Mutational analysis of a nanobody designed against an SgcJ/EcaC family oxidoreductase

The target is an SgcJ/EcaC family oxidoreductase from an Acidobacteriota bacterium.

Target sequence: MKRLIHLLVPVCLAGSLFAGDSQTDIDRDVWDVIRRTVVESDIEGMAATYHPDAVFVFPGGTRLIREQLAEWGRDMVEMKAAGTTAKVAFRFTERQVDEHTAFEVGMFKYTATTKSGESTSYHVPFEALLVKKDGRWLMMMERQHAQVGEDAWNASQPLRAGS

Starting nanobody (VHH): QVQLVESGGGSVQAGGSLRLSCAASGYTGILFAMGWFRQAPGKEREGVAALSTGDGKTYYADSVKGRFTVSLDNAKNTVYLQMNSLKPEDTALYYCAASTRNVFTPFLRSKWDYWGQGTQVTVSA

Modelled complex:
């Protein structure tokens, strides 16, 4: 006597829709904001993508994000005085996104352009831990690694078109 | 703790050449950049040349472009500064520097974590 007739596999696809929405929300709340604030030299807008207690990690150590943002803010002032502009692009190799937490692994390409039009690009592997707080995604940790050559950037792929 | 030791300084006539060396030791992590700064008497210390260790990109002050070349021997953790067509205004104390951070604006002094003692370069008219 078979008793398997009524085993409906729960539809987990509704959870997939939430996961897709969360990744889009991270792009809107964090990565798109960083991209815009780099172009605009807007350190306050950039700071808003971080939890106030976030940690910045680099090979020489760790520091509170507030200390790192202060340094980046001074850099922006000096670059602006020199007539240097900047932009950043992101590519991801791993995005583990849950309802309120995320871990993302990627690379960013930072391009500085001098007043004379000379451009220099830097390619930096990075990791981020993110939390959703009060309906908004924030970075809780950012780790930057040693910069790499353009071949490593070219070998990585955007997770979404237009990123 | 990291130690940077410069060598190769000296006196030359204008139009001459010198090669500076800077050996890094005592570091167990990754140095992201190495470079050269200089300080002439009565002047502020200024950036001369820098190299990113990750991608090999080089940066030069406008006053030395085409005359100076920075290079790195990764196996020896040694950065070099080849100085050609030397001028009296190149006379300065030359410092090696190294960074454990990504250096997007390489001549900001605050980005450089370690400094050598300096080696004197004197260029006679």
């Amino acid at each position: 006597m078979k008793r398997l007739i009524h085993l409906l596999v729960p539809v987990c696809l509704a959870g997939s829709l939430f996961a897709g929405d969360s990744q889009t929300d991270i792009d809107r709340d964090v990565w798109d904001v960083i991209r815009r604030t780099v172009v605009e030299s807007d350190i306050e807008g950039m700071a808003a993508t971080y939890h106030p207690d976030a940690v910045f990690v680099f090979p020489g150590g760790t520091r509170l994000i507030r200390e790192q943002l202060a340094e980046w803010g001074r850099d922006m002032v000096e670059m602006k005085a020199a007539g240097t502009t900047a932009k950043v692009a992101f590519r991801f190799t791993e995005r583990q996104v849950d309802e309120h937490t995320a871990f993302e692994v990627g690379m960013f390409k930072y391009t500085a352009t001098t007043k004379s039009g000379e451009s220099t690009s830097y390619h930096v592997p990075f990791e981020a831990l993110l939390v959703k707080k009060d309906g908004r995604w924030l970075m809780m940790m950012e780790r930057q690694h040693a910069q790499v050559g353009e071949d490593a950037w070219n070998a990585s792929q955007p997770l979404r078109a237009g990123s | 703790q990291v130690q940077l030791v410069e060598s190769g300084g000296g006196s030359v006539q204008a139009g001459g050449s010198l090669r500076l060396s800077c050996a890094a030791s005592g570091y167990t992590g990754i140095l992201f950049a190495m470079g050269w700064f200089r300080q002439a008497p009565g002047k502020e210390r200024e950036g001369v040349a820098a190299l990113s260790t990750g991608d090999g990109k080089t940066y030069y002050a406008d006053s030395v472009k085409g005359r100076f070349t920075v290079s790195l021997d990764n196996a020896k953790n040694t950065v070099y500064l080849q100085m050609n067509s030397l001028k009296p205004e190149d006379t300065a104390l030359y410092y090696c520097a190294a960074s454990t951070r990504n250096v997007f604006t390489p001549f900001l002094r605050s980005k450089w974590d370690y400094w050598g003692q300096g080696t004197q370069v004197t260029v006679s008219a």

The site on the target comprises a largely acidic helical face (E71, D75, E78, M79), strands bearing aromatic residues (F58, F108, Y110, Y122), and loops at P59–G60 and H145–G149. All structures are computed, and each effect comes from comparing predicted interfaces rather than from measurement. Each round mutates the best binder so far, termed the parent. Numbering is sequential along each chain and follows no antibody scheme.

Round 1. N102G/K111H alters two CDR3 residues of the starting binder, which has no reliably modelled pose and thus no assignable contacts. Interaction with the target is predicted to be disfavoured. The variant cannot be placed reliably either, so the cause is unknown.

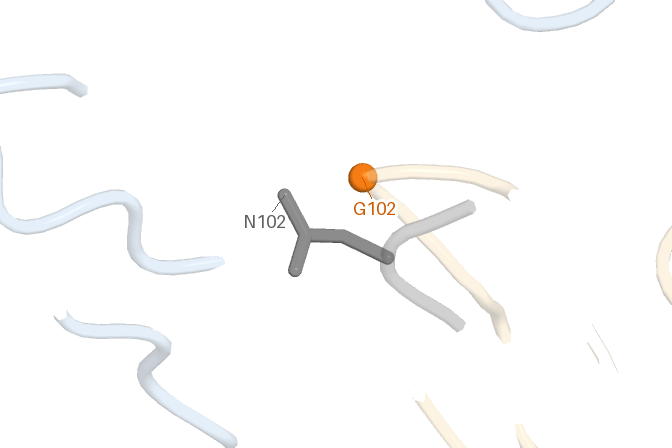
N102G, with the old binder overlaid on the new pose and no target residue near enough to draw; close-ups show old side chains in gray, new ones in orange and target residues in blue. Here and below, any dashes link polar atoms that lie close in one sampled model; the text goes by what most predictions agree on, which may be fewer bonds.

Round 2. D55G/L108A trims one side chain in CDR2 and another in CDR3, neither with known partners. The expected hold on the target is looser. The pose remains uncertain, and the starting design stays the parent.

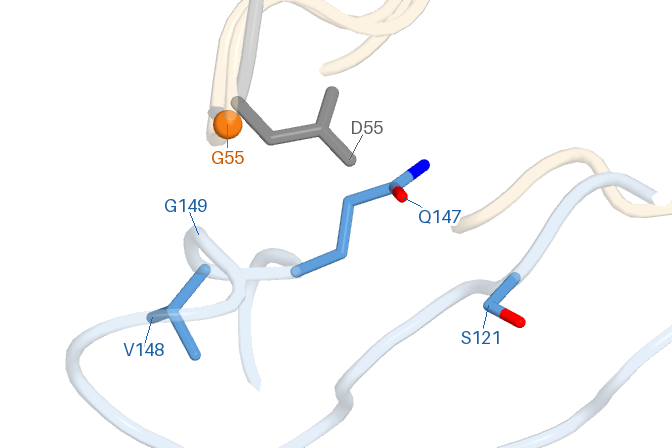
D55G with target S121, Q147, V148 and G149.

Round 3. G54S/T105I adds a hydroxyl to CDR2 and a hydrophobic side chain to CDR3 of the still unplaced binder. The prediction is greatly improved binding, and both mutations are carried forward. A defined pose emerges, with S54 against target Q147 and I105 against target M79 and A112. Either contact could help settle the binder.

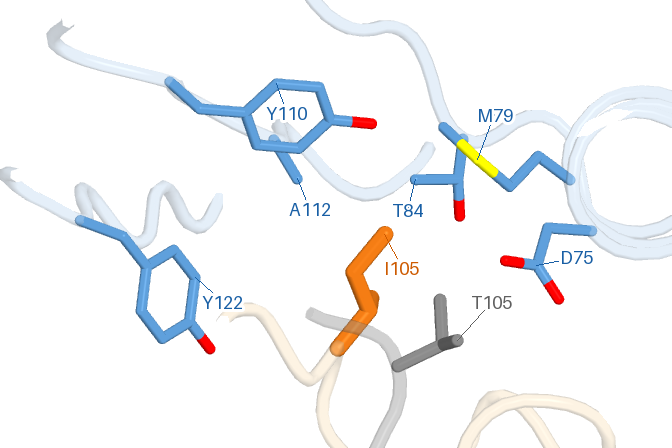
T105I with target residues including M79, Y110, A112 and Y122.

Round 4. F32V shrinks a CDR1 residue that lies against target A146 and Q147. The variant shows improved predicted binding and becomes the parent. The pose shifts, and V32 meets target P59 and A146. Binder S52 now rests on target Q147, to which binder S54 and D55 gain hydrogen bonds, while binder R101 loses contacts with the acidic helix. The smaller side chain probably lets CDR2 seat better.

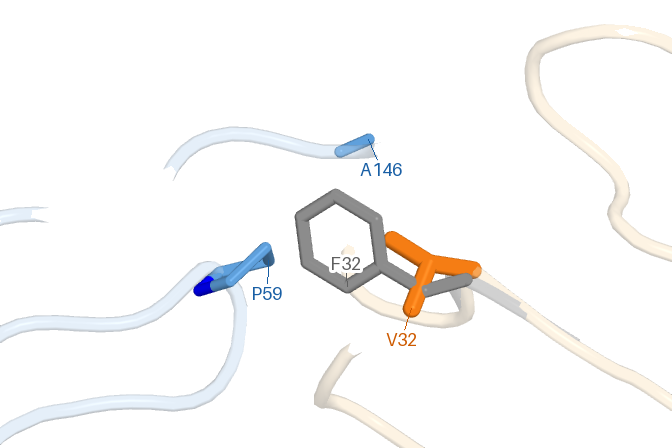
F32V with target P59 and A146, the old binder overlaid on the new pose.

Round 5. N102R/P106S changes CDR3, where N102 hydrogen-bonds to the backbone of target H145 and Q147, and P106 grazes target Y122. Interaction is predicted to be strongly disfavoured, and no dependable pose remains. Arginine may be too long for the asparagine's niche, or losing proline may slacken the loop.

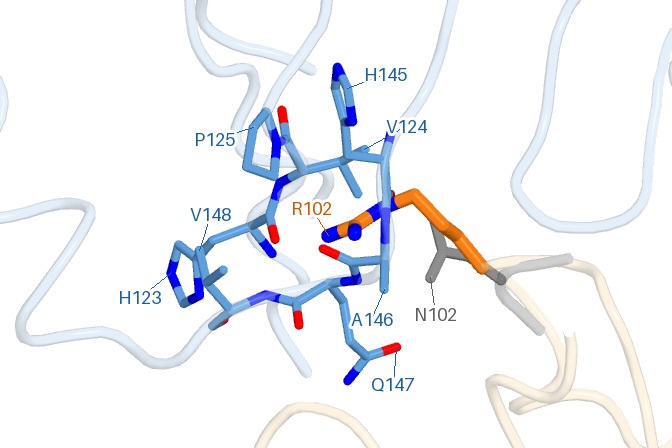
N102R overlaid on the parent's pose, with target H123–P125 and H145–V148.

Round 6. S54E/S110K replaces two serines: S54 hydrogen-bonds to the backbone of target Q147, and S110 in CDR3 skims target D75. The modelled hold is much looser. E54 loses the hydrogen bond, while K110 forms a salt bridge with target E78 but approaches the like charge of target R74. A poorly fitting glutamate, repulsion, or both may outweigh the new bridge.

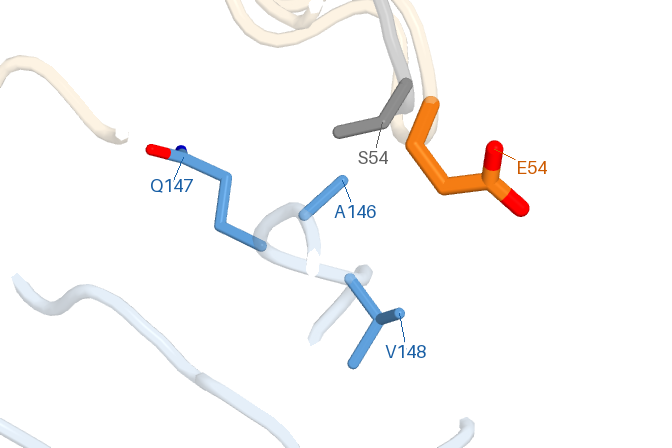
S54E with target A146, Q147 and V148.

Round 7. S54L/D55H enlarges two CDR2 residues that both hydrogen-bond to target Q147. The computed result is far poorer binding. Both bonds disappear, and the new side chains only brush the target's Q147–G149 stretch, suggesting that this bulkier pair cannot nestle against it.

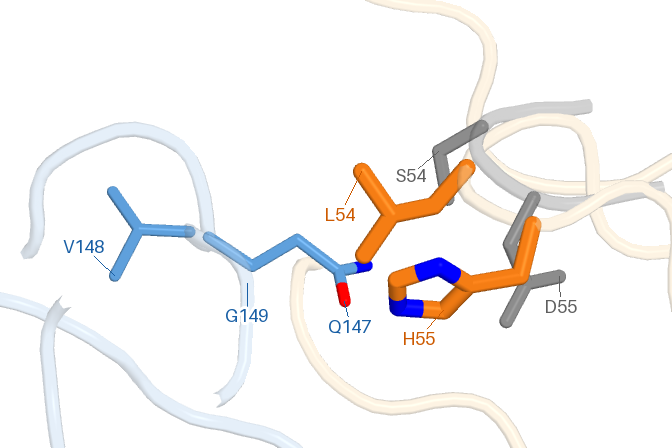
S54L/D55H with target Q147–G149, the old binder overlaid on the new pose.

Round 8. S54G/I105G removes the serine bonded to target Q147 and an isoleucine now only lightly touching target M79 and Y122. The variant shows essentially unchanged predicted binding, and the parent is retained. Both glycines make marginal contact, while binder R101 gains packing against target R63. Neither side chain introduced in round 3 appears indispensable in this shifted pose.

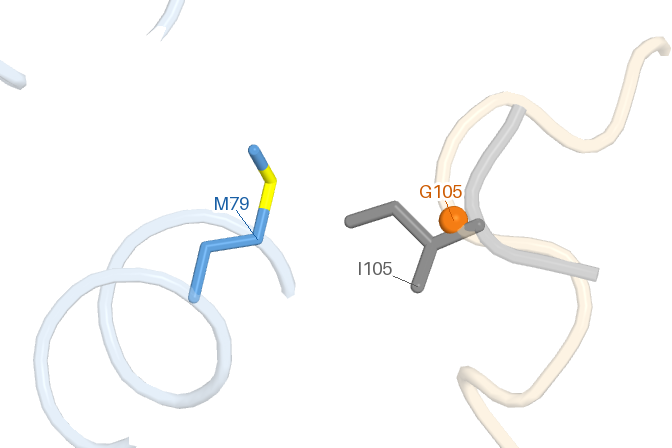
I105G with target M79.

Round 9. L108S makes polar a CDR3 residue resting on target D75 and E78. Interaction is expected to be about the same, and the mutation is not kept. S108 hydrogen-bonds to target E78 and binder I105 picks up target D75, plausibly offsetting the lost leucine packing.

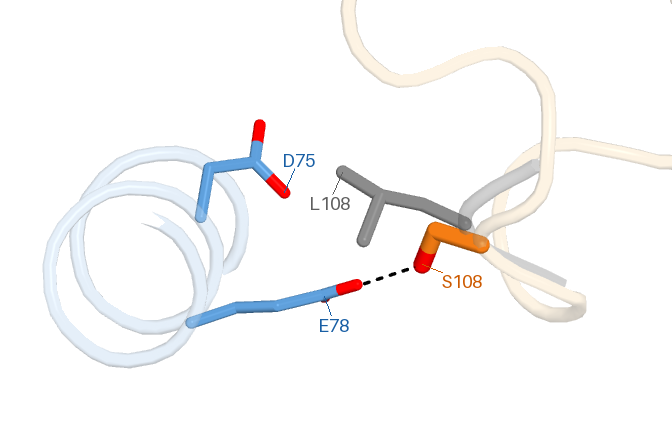
L108S with target D75 and E78.

Round 10. D55T/Y59L alters two CDR2 residues that hydrogen-bond to target Q147; D55 also lies against target V148, and Y59 against target Y122. The predicted hold is tighter, and this variant becomes the parent. T55 keeps the packing on target Q147 and V148, while L59 scarcely reaches target T120 and Y122. Both hydrogen bonds are gone, so they appear dispensable. Removing a partly buried charge may help, as may binder I105 meeting target D75, but neither mutation can be credited alone.

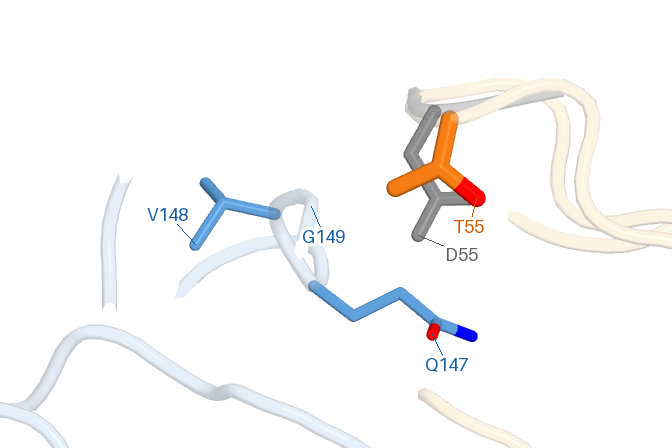
D55T with target Q147, V148 and G149.

Round 11. T55L enlarges the threonine lying on target Q147 and V148. The prediction is poorer binding. L55 retains both partners and adds target G149, so the contacts do not explain the decline.

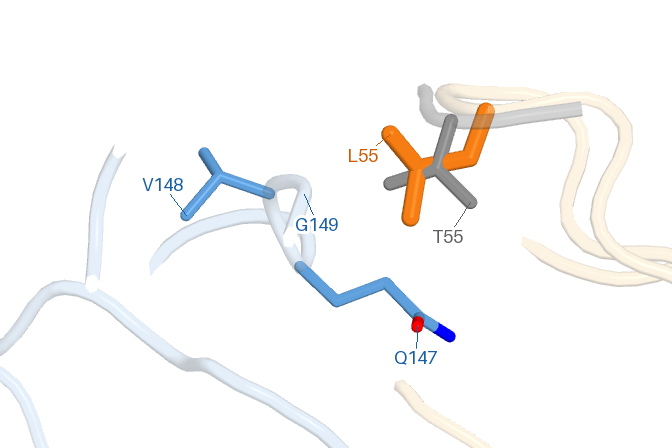
T55L with target Q147, V148 and G149.

Round 12. R101M/F104G changes two CDR3 residues. R101 lies on target F58 and forms a salt bridge with target E71, despite the nearby positive charge of target R63. F104 sits among target F108, Y110, Y122 and V124, its backbone hydrogen-bonded to Y122. The variant shows sharply reduced predicted binding and no longer docks convincingly. Emptying the aromatic patch is a likely cause, although the lost charge may also matter.

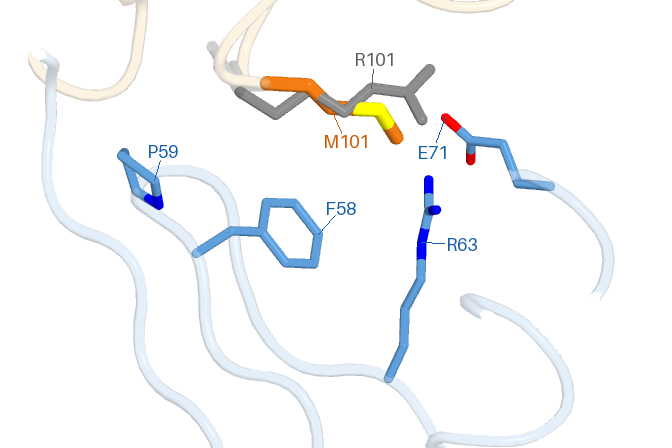
R101M overlaid on the parent's pose, with target F58, P59, R63 and E71.

Round 13. S54V replaces the serine bonded to the backbone of target Q147 with a branched, nonpolar residue. Interaction is predicted to be disfavoured. V54 makes only glancing contact with target A146 and Q147, and binder S52 loses its packing. Because glycine is tolerated in round 8, bulk probably matters more than the missing hydroxyl.

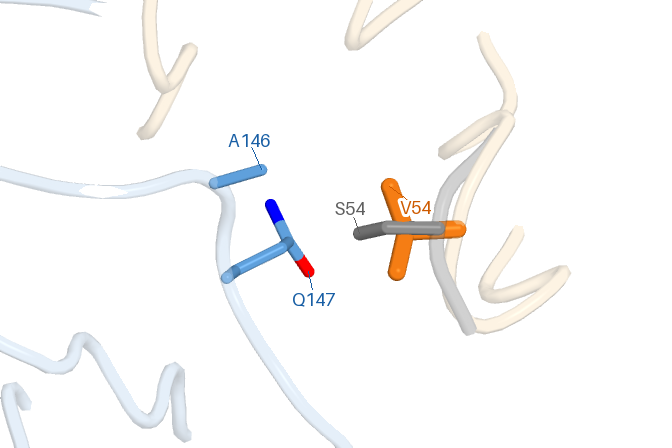
S54V with target A146 and Q147.

Round 14. N102I/V103L replaces the asparagine bonded to the backbone of target H145 and Q147, and a valine grazing target Y122. The modelled hold is looser. I102 lies instead against target P59 and Q144, L103 stays peripheral, and binder F104 loses its backbone hydrogen bond. Isoleucine's side chain cannot satisfy exposed backbone groups as an amide can, which may account for the loss.

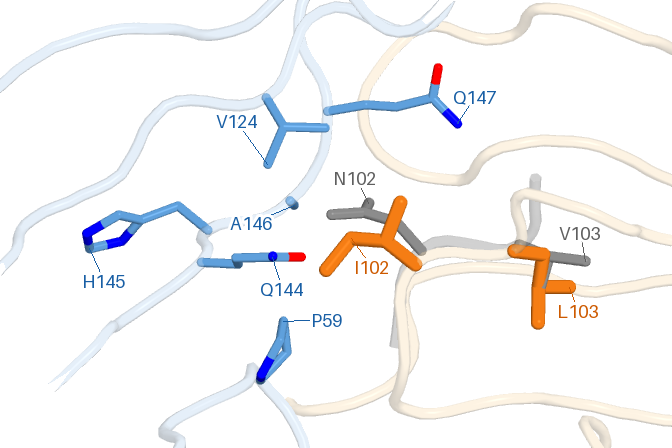
N102I/V103L with target P59, V124 and Q144–Q147.

Round 15. R101Y/I105K exchanges the arginine paired with target E71 and the isoleucine resting on target D75 and M79. The computed result is far poorer binding. K105 forms a salt bridge with target D75, but Y101 finds no stable partner, the pose shifts, and binder S52, K57 and K111 lose contacts. A positive charge at binder position 105 apparently cannot stand in for the original pair.

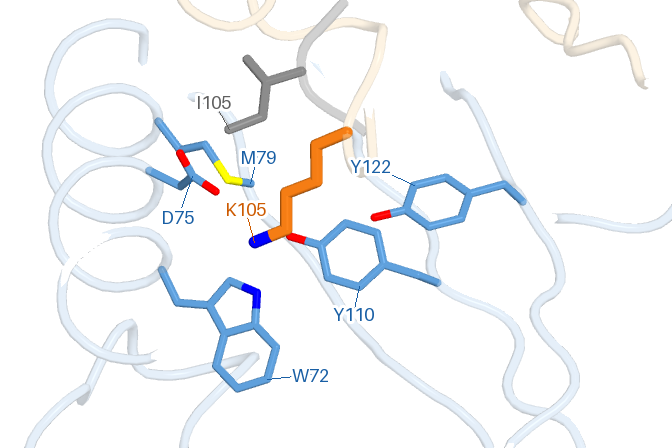
I105K with target W72, D75, M79, Y110 and Y122.

Round 16. V32F/N102Q restores phenylalanine where valine meets target P59 and A146, and lengthens the amide bonded to target H145 and Q147. The variant shows greatly reduced predicted binding. Q102 keeps the asparagine's contacts, but F32 loses target A146, and binder I30 and T100 lose their contacts with target G60. Crowding by phenylalanine would agree with round 4, though glutamine may contribute.

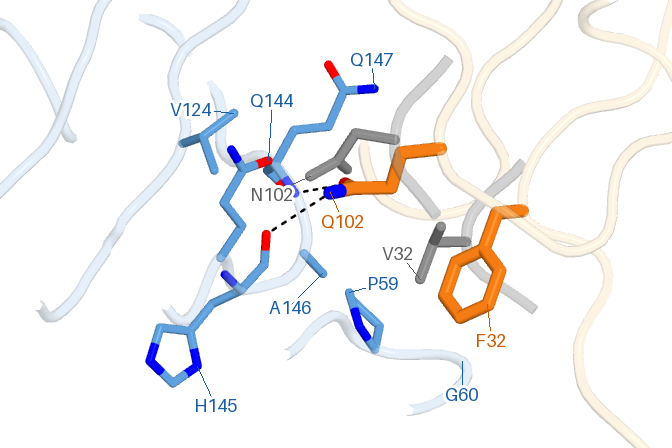
V32F/N102Q with target P59, G60, V124 and Q144–Q147.

Round 17. L59I changes the branching of a residue at the fringe of target T120 and Y122. Interaction is predicted to be largely unaffected, and the parent stands. I59 is equally peripheral, which probably explains the tolerance, even though binder F104 loses its backbone hydrogen bond.

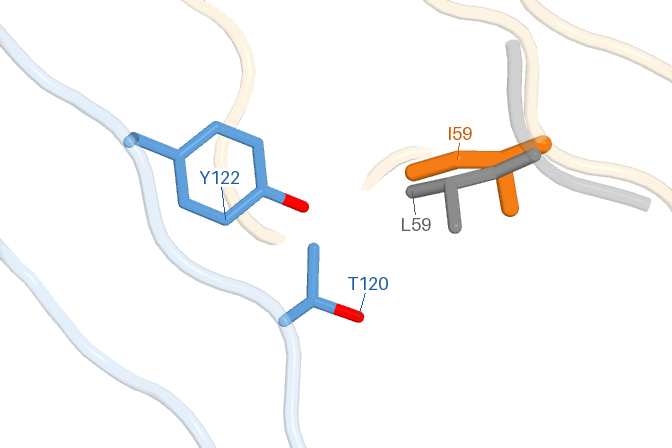
L59I with target T120 and Y122.

Round 18. S54R/I105T replaces the serine bonded to target Q147 and the isoleucine against target D75 and M79. The expected hold is looser. R54 lies against target A146 without the hydrogen bond, and T105 keeps only target M79. Bulk at binder position 54 is again a plausible cause, perhaps with reduced packing on the helix.

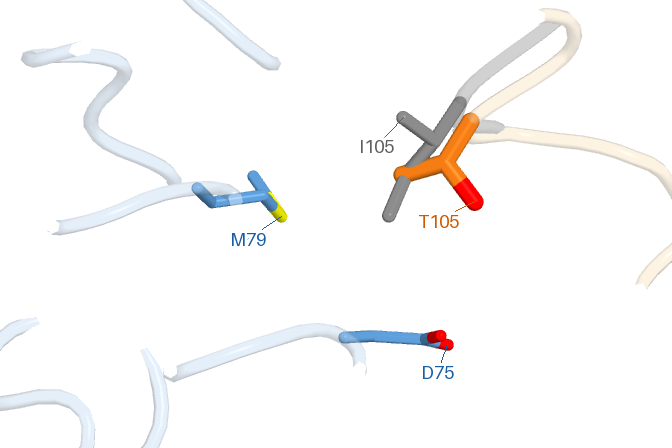
I105T with target D75 and M79.

The best design is the round 10 variant, carrying F32V/G54S/D55T/Y59L/T105I. It is predicted to bind far better than the start, with a confidently modelled interface.

Final sequence: QVQLVESGGGSVQAGGSLRLSCAASGYTGILVAMGWFRQAPGKEREGVAALSTSTGKTLYADSVKGRFTVSLDNAKNTVYLQMNSLKPEDTALYYCAASTRNVFIPFLRSKWDYWGQGTQVTVSA

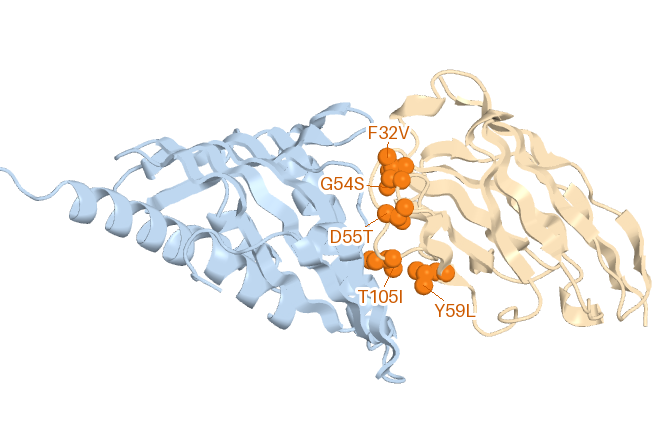
The final complex, with the target in pale blue, the binder in pale orange and side chains that differ from the start as orange spheres.

The predictions favour a binder whose CDR3 matches three kinds of target surface. Aromatic F104 fills the hydrophobic patch, the amide of N102 pairs with exposed loop backbone, and cationic R101 and K111 face the acidic helix. Support for these roles comes from modelled contacts and paired mutations only. Single mutations favour compact residues beside the target's loops: valine over phenylalanine at binder position 32, serine over valine at 54, and threonine over leucine at 55. Binder position 59 accepts leucine or isoleucine, and 108 leucine or serine. The predictions disfavour bulk at binder positions 32, 54 and 55, variants that disturb R101, N102 or F104, and new salt bridges gained at the expense of the existing fit.